# Fitting a minibinder to a strand edge of an Hsp90 activator homologue

An exposed β-strand edge poses two chemical problems at once: its backbone offers hydrogen bonds in a fixed geometry, while the side chains around it mix hydrophobic surface with charge. Here a 63-residue minibinder meets such a site on the Activator of Hsp90 ATPase homologue 1/2-like C-terminal domain-containing protein from Mycobacteriaceae. All structures and outcomes below are computed predictions, untested by experiment.

Target sequence: MSSDRIEKTVLLNAPLDRVWRAISDSDQFGQWFGMRFDGPFVAGATVTGTLTPTTVDEAVAAEQEPYAGVSDTWEIVAVEAPRRLAFRWHPAGLEEGSELTTLVEFTLTETPDGVLLRVVESGFDALPADRRRSAFDDHSEGWGKQVQLVSRYLTSGRLP

Starting binder: MDELLEKLERMDPNNPEFRVPRKDITISQFMALVRRLRKRFPGNTPIIFVDDKTDEYIFKVIR

Here is the predicted structure of the unmutated complex.
């Protein structure tokens, strides 16, 4: 099986517009994700994110703390309200200065029981062969935690 | 589909995890399983992973 694609889905108990703001507003995204961005998510723009531990889970925040202050530049590919956010970023574990990216896509589907958030990261097959599995495994584990963080953020009552 | 719902009903409530090969279900069946998981474990959040080694959906809940 190719390791080109990670997929996680979570059913969120919040209205579509609230979920959309949590992922599309870079300040809100950063609160649960654990990053501070220097600008809004706008299609075609580049933003710089600096790791700043998540505010929604103490254990995950502690795991993020050793990396606080590390930055990455994201290329925002799409902001298609209220259903799709896409961006490119740099996989962990590659050589410093690497320009290789993977694509992350968030899609929202409204259902009678809540909003399905689907997160797909793809493009790992373009990475150097000796880095593919480790980058895939690290990101897959990370996304498993991250979809839980956004769920907690939405239930905390911290929306503007 | 009845067989999949029966397997879901037999999930261990203390370790609620259910696997199904992706090739074995449609999108419509995927949604039916998500809805049933929510009904069986009210107050929990359904979460679904894809296992890249086995090409299976892993249906779980979190608090």
């Amino acid at each position: 099986m190719s390791s080109d694609r990670i997929e996680k889905t979570v059913l969120l108990n919040a209205p579509l517009d609230r979920v959309w703001r949590a992922i599309s507003d870079s300040d809100q995204f950063g609160q649960w994700f654990g990053m501070r961005f220097d600008g809004p998510f706008v299609a075609g723009a580049t933003v710089t994110g600096t790791l700043t531990p998540t505010t929604v889970d103490e254990a995950v925040a502690a795991e993020q703390e050793p990396y606080a202050g590390v930055s990455d530049t994201w290329e925002i590919v799409a902001v298609e309200a209220p259903r799709r956010l896409a961006f490119r970023w740099h996989p962990a574990g590659l050589e410093e200065g690497s320009e290789l990216t993977t694509l992350v896509e968030f899609t929202l589907t409204e259902t009678p029981d809540g909003v399905l958030l689907r997160v797909v990261e793809s493009g790992f097959d373009a990475l150097p062969a000796d880095r593919r599995r480790s980058a895939f495994d690290d990101h897959s584990e990370g996304w498993g935690k991250q979809v839980q963080l956004v769920s907690r953020y939405l239930t905390s009552g911290r929306l503007p | 589909m009845d067989e999949l719902l029966e397997k879901l009903e037999r999930m261990d409530p203390n370790n609620p995890e259910f696997r199904v090969p992706r090739k074995d279900i449609t999108i419509s069946q995927f949604m039916a399983l998500v809805r049933r998981l929510r009904k069986r474990f009210p107050g929990n959040t359904p979460i679904i992973f894809v296992d890249d080694k086995t090409d299976e959906y892993i249906f779980k809940v979190i608090r």

Substitutions are always in the binder. Each variant is made from, and compared with, the best design so far, called the incumbent.

## 1. I27F/D52A

Binder Ile27 has no steady target contact, while Asp52, in a loop, forms a salt bridge with target Arg133 and rests against Phe136. What does I27F/D52A do?

Predicted affinity falls sharply, and the starting design stays. The variant cannot be placed confidently on the target. Losing the salt bridge is a plausible cause, although this variant does not separate the two substitutions.

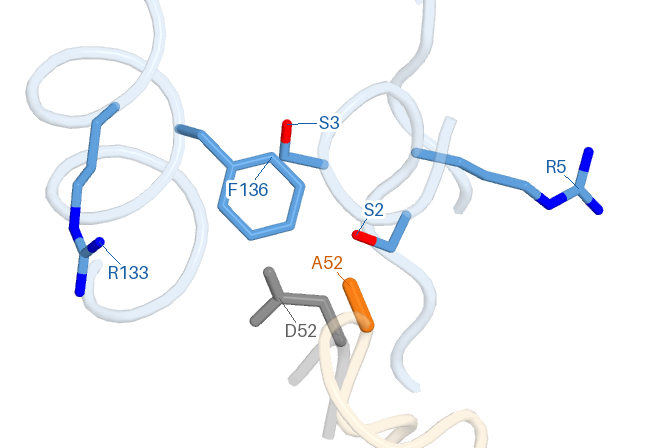
D52A, with the old side chain gray, the new one orange, and target Ser2, Ser3, Arg5, Arg133 and Phe136 blue. Each close-up shows one of several predicted models, with close polar atoms joined by dashes; a bond that most other predictions lack is treated as absent in the text.

## 2. V34K/F49L/V50I/D52E

Binder Val34, in helix 2, touches target Leu11. On binder strand 2, Phe49 meets target Lys8 and Gly144, and Val50 pairs its backbone with target Glu7. How does V34K/F49L/V50I/D52E, which also lengthens Asp52, fare?

It ranks lower and is dropped. No reliable binding geometry emerges; a lysine beside hydrophobic Leu11 may be costly, but any of the four could contribute.

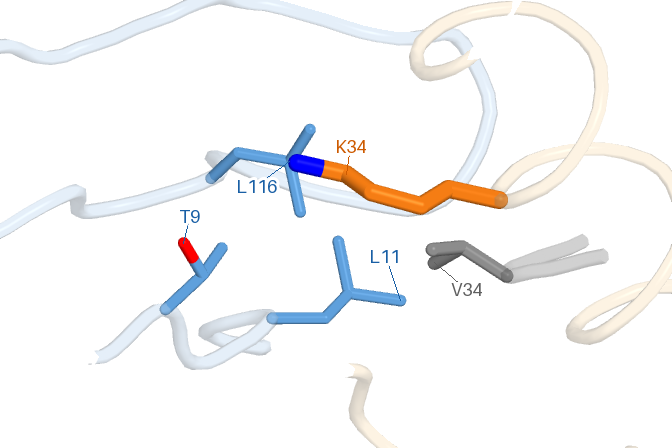
V34K, laid onto the earlier design's pose, with target Thr9, Leu11 and Leu116.

## 3. R35M/I47V/D55T/I62Y

Binder Arg35, Ile47 and Ile62 lie against target Asp113, Val10 and Gln148 respectively, while Asp55 has no steady partner. What follows from R35M/I47V/D55T/I62Y?

Computed binding goes down steeply, leaving the incumbent in place. Without a dependable model of the complex, the cause is uncertain. Removing a positive charge near Asp113 and trimming the contact with Val10 are both candidates.

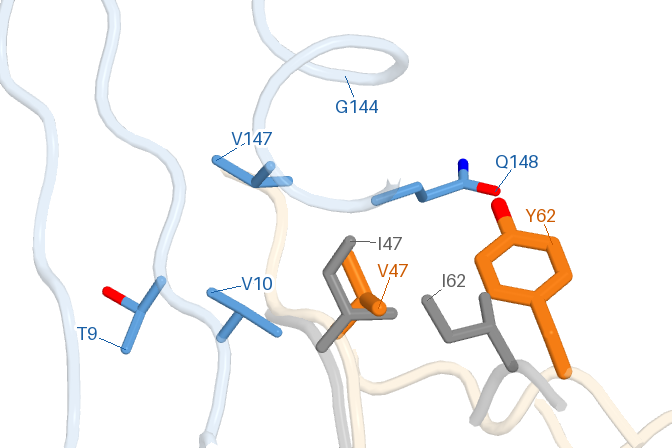
I47V and I62Y, laid onto the earlier design's pose, with target Val10, Val147 and Gln148.

## 4. K53W/I62E

In the binder, loop residue Lys53 grazes target Arg133, and Ile62 on strand 3 touches target Gln148. Where does K53W/I62E rank?

It ranks lower and is set aside. Its position on the target is unresolved, so contacts cannot show whether the bulky ring or the new acid is responsible.

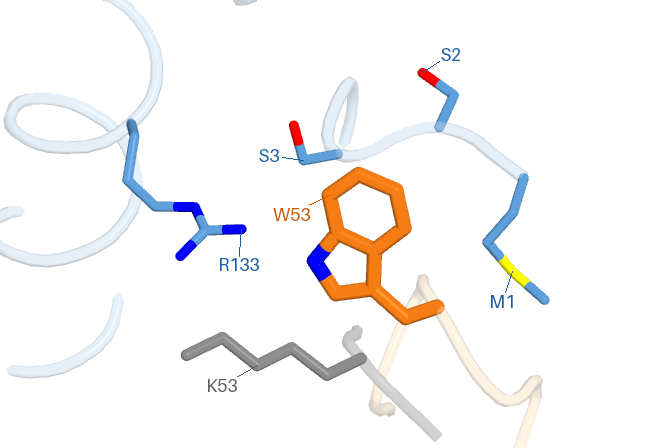
K53W with target Met1, Ser2, Ser3 and Arg133.

## 5. F30Y/R38A/V50F/K53R

In binder helix 2, Phe30 makes no steady contact, while Arg38 touches target Leu11 and hydrogen-bonds to the backbone of Asp113. Binder Val50 and Lys53 adjoin target Glu7 and Arg133. What is the effect of F30Y/R38A/V50F/K53R?

Predicted affinity rises, and this becomes the incumbent. Tyr30 brushes target Thr9, Ala38 keeps only faint contacts, and Phe50 retains the backbone bond. Arg53 forms a salt bridge with target Asp137 despite the like charge of Arg133 nearby, and binder Met31 loses contact with target Thr111. The new bridge may help, but no single substitution can be credited.

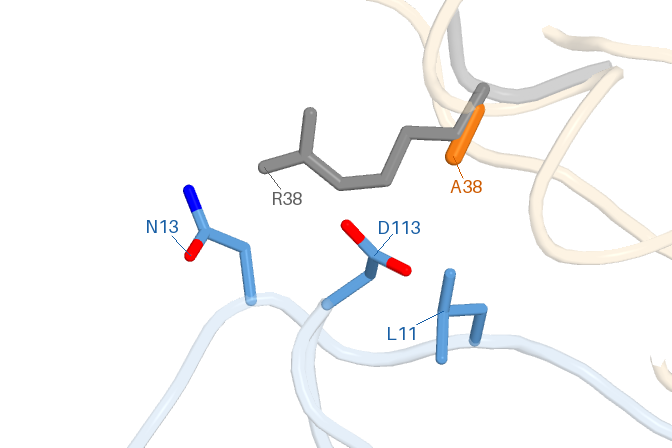
R38A with target Leu11, Asn13 and Asp113.

## 6. F49D

Binder Phe49 lays its ring against target Lys8. What happens when F49D puts a small acid there?

Computed binding goes up, and the substitution is carried forward. Asp49 still touches Lys8 and now forms a salt bridge with it. As the only change, it suggests that this lysine is better matched by an opposite charge than by a hydrophobic ring.

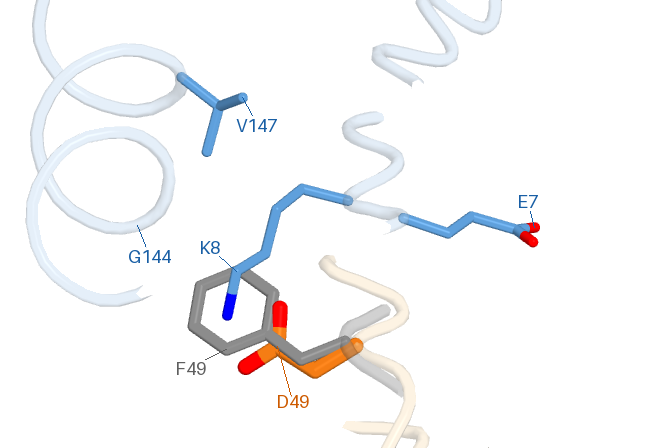
F49D with target Glu7, Lys8, Gly144 and Val147.

## 7. P46I/R53K

Binder Pro46, on strand 2, touches target Leu11 and shares a backbone hydrogen bond with it; Arg53 bridges to target Asp137. How does P46I/R53K compare?

It ranks higher and takes over. Ile46 keeps both interactions, the restored Lys53 gives up the bridge, and binder Ile47 gains contact with target Val147 and Gln148. Isoleucine suits β-strands better than proline and may seat this one more snugly, though its effect is not isolated.

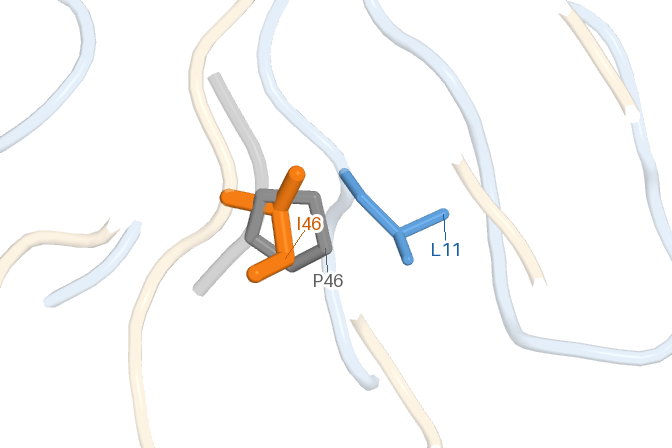
P46I with target Leu11.

## 8. F50Y/K53V

Binder Phe50 now only skims target Glu7, and Lys53 sits near the positive charge of target Arg133. What does F50Y/K53V change?

The pair is predicted to be tolerated, with no clear gain, so the incumbent stays. Tyr50 rests on Glu7 and pairs with its backbone, Val53 has no steady contact, and binder Val34 gains packing against target Leu11. A positive charge at position 53 appears dispensable.

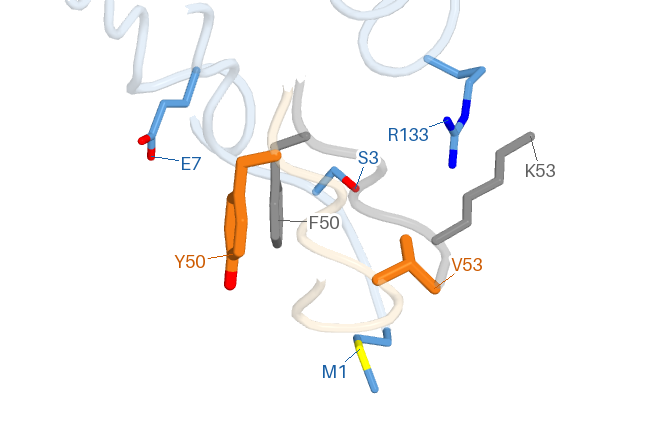
F50Y and K53V with target Met1, Ser3, Glu7 and Arg133.

## 9. T45S/D49H/F50Y/K53D

Binder Thr45, on strand 2, hydrogen-bonds to target Ser151, and Asp49 bridges to target Lys8. With Phe50 and Lys53 still beside target Glu7 and Arg133, how does T45S/D49H/F50Y/K53D do?

It ranks far lower and is discarded. Ser45 keeps its hydrogen bond, Tyr50 pairs with Glu7, and Asp53 bridges to Arg133. However, His49 offers Lys8 a hydrogen bond in place of a salt bridge, and binder Asp52 loses its packing against target Ser3 and Phe136. These losses may outweigh the new charge pair.

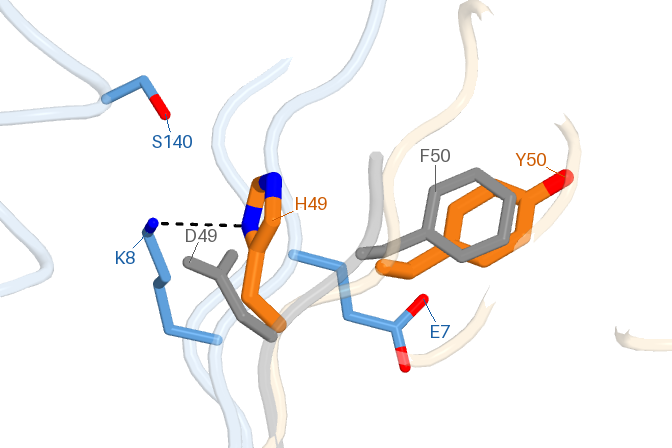
D49H and F50Y with target Glu7, Lys8 and Ser140.

## 10. D2E/I46T/I47V/D49L

Binder Asp2, in helix 1, has no steady contact. Ile46 covers target Leu11, Ile47 meets target Val10, Val147 and Gln148, and Asp49 pairs with target Lys8. What comes of D2E/I46T/I47V/D49L?

The set is predicted to be severely damaging and is not kept. No trustworthy complex is obtained. Reducing the strand's hydrophobic surface while removing its acid probably contributes.

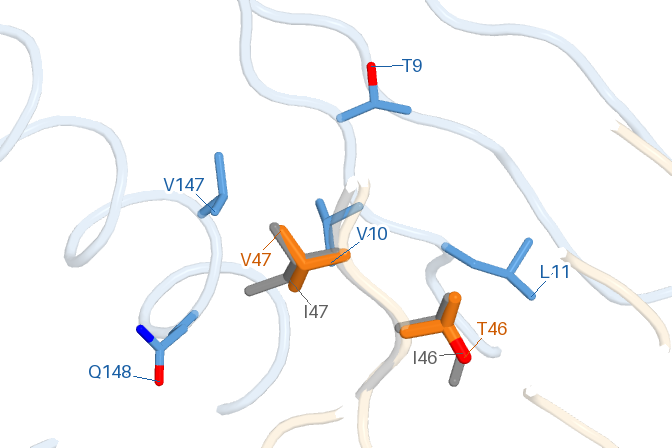
I46T and I47V with target Val10, Leu11, Val147 and Gln148.

## 11. R35H/T45M

Binder Arg35, in helix 2, forms a salt bridge with target Asp113, and Thr45 hydrogen-bonds to target Ser151. Which way does R35H/T45M go?

Predicted affinity rises, giving a new incumbent. His35 touches and hydrogen-bonds to Asp113, Met45 spreads across target Val10, Gln148 and Ser151, and binder Asp52 regains its bridge to target Arg133. Methionine's long, flexible side chain may repay the lost hydrogen bond through broader packing, but either substitution could drive the gain.

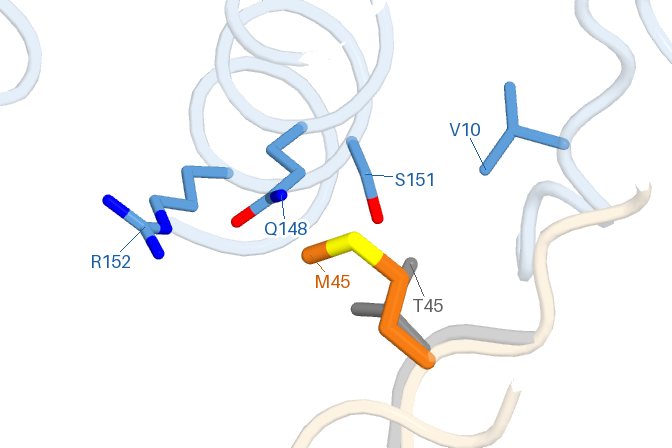
T45M with target Val10, Gln148, Ser151 and Arg152.

## 12. I27F/K53R

Binder Ile27 lacks a steady partner, and Lys53 remains near target Arg133. What does I27F/K53R bring?

Computed binding is essentially unchanged, and neither substitution is retained. Phe27 makes no lasting contact, while Arg53 leans on Arg133 and bridges to target Asp137. Attraction and repulsion may roughly cancel.

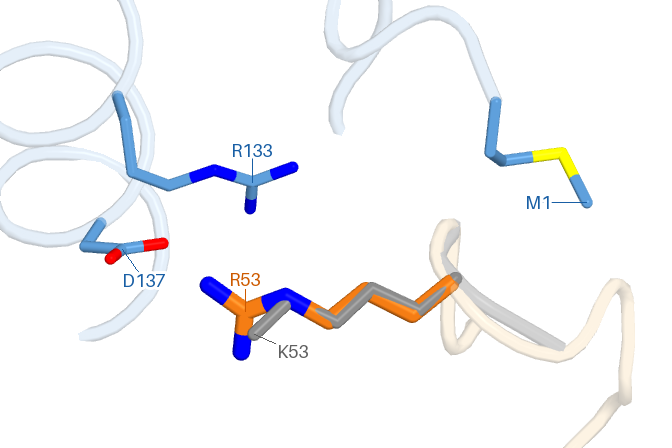
K53R with target Met1, Arg133 and Asp137.

## 13. N14G/I27F

Neither Asn14, in a binder loop, nor Ile27 touches the target steadily. How does N14G/I27F rank?

It ranks about level with the incumbent, which stays. Neither new residue engages the target, which probably explains the indifference.

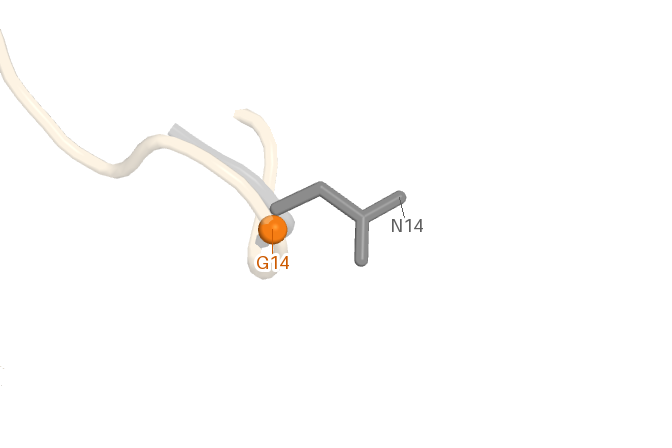
N14G, with no target residue close enough to draw.

## 14. I27F/D55R

Like Ile27, Asp55 on binder strand 3 has no steady target contact. What results from I27F/D55R, which reverses its charge?

Predicted affinity holds about steady, and the incumbent remains. Both new side chains stay clear of the target. A salt bridge appears between binder Arg22 and target Glu7, without evident benefit.

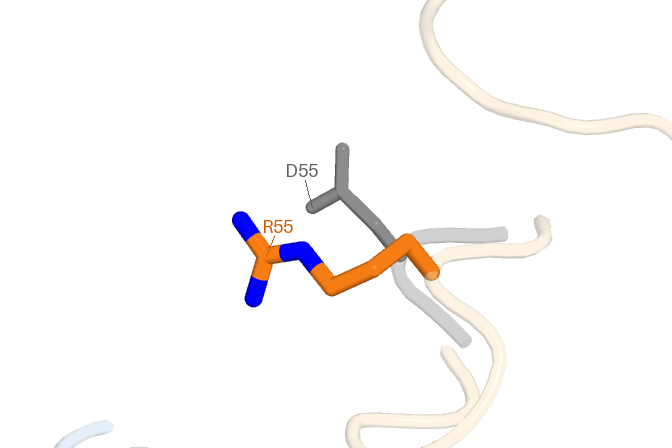
D55R, with no target residue near enough to show.

## 15. I27F

Binder Ile27 sits in helix 2 without engaging the target. What does I27F do alone?

It is predicted to be tolerated, ranking about the same, and is not adopted. Phe27 finds no partner either. This points toward D52A as the damaging change in variant 1, although the surrounding sequence differed there.

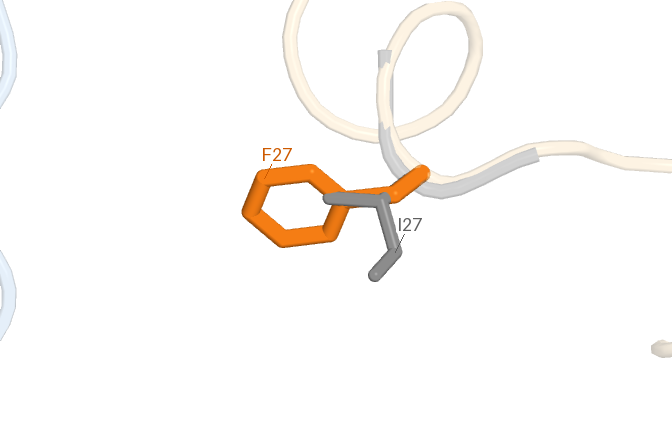
I27F, with no target residue within drawing range.

## 16. M31L/I47Y/I48Q/F50K

Binder Met31 touches target Leu116, and Ile47 sits among target Val10, Val147 and Gln148. Ile48 and Phe50 pair with the backbones of target Thr9 and Glu7. How does M31L/I47Y/I48Q/F50K fare?

Computed binding goes down markedly, so the incumbent stands. Leu31 makes only glancing contacts, and Tyr47 meets target Lys8 and Val147 but leaves Val10 and Gln148. Gln48 adds a hydrogen bond to Thr9, while Lys50 loses the backbone pairing. Disturbed packing and a shorter paired stretch are likely causes, though they cannot be separated.

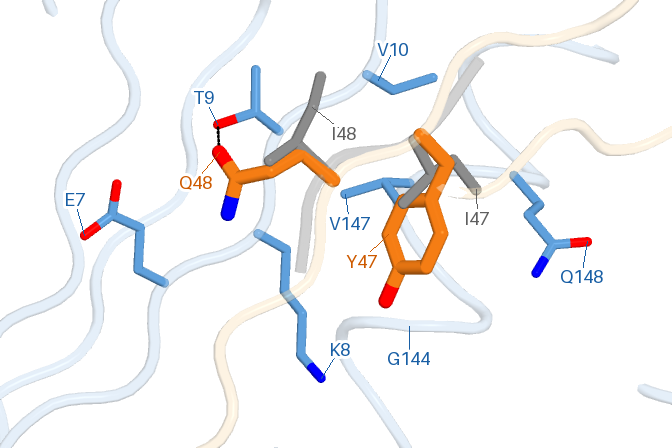
I47Y and I48Q with target Lys8, Thr9, Val10, Val147 and Gln148.

## 17. V34F

Binder Val34 lightly touches target Leu11 and Leu116 from helix 2. What happens when V34F enlarges it?

Predicted affinity falls sharply, and valine stays. Phe34 rests against both leucines, so the contacts alone do not explain the loss. The ring may be too bulky for the space between helix and target.

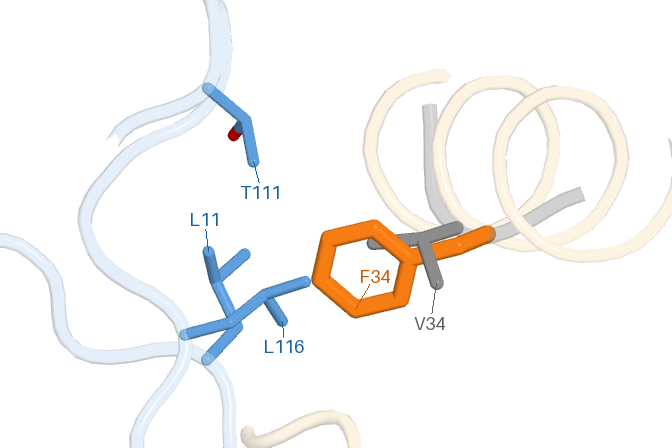
V34F with target Leu11, Thr111 and Leu116.

## What this target wants from a binder

The best design is variant 11, which ranks far higher than the start and carries F30Y/R35H/R38A/T45M/P46I/F49D/V50F.

Final binder: MDELLEKLERMDPNNPEFRVPRKDITISQYMALVHRLAKRFPGNMIIIDFDDKTDEYIFKVIR

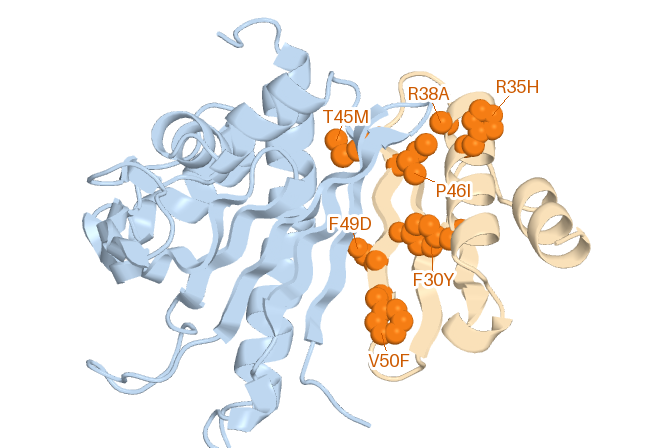
The final complex, with the target pale blue, the binder pale orange and side chains that differ from the start as orange spheres.

The predictions favor a binder strand whose positions 46, 48 and 50 pair with the backbones of target Leu11, Thr9 and Glu7. Its preferred side chains are hydrophobic from Met45 through Ile48, with Met45 and Ile47 covering target Val10 and the helix around Gln148. An acid at binder position 49, facing target Lys8, is the one gain traced to a single substitution.

Around the strand, the favored design keeps Asp52 against target Arg133 and Phe136, Met31 on target Leu116, and a hydrogen-bonding His35 at target Asp113. Binder positions 14, 27 and 55 appear permissive, and extra salt bridges from position 53 bring no dependable gain.

The predictions argue most directly against a bulky ring at binder position 34. Less certainly, because these changes came in groups, they disfavor replacing Asp49 or Asp52, resizing Ile47, replacing Ile62, or putting polar side chains in place of Ile46 and Ile48.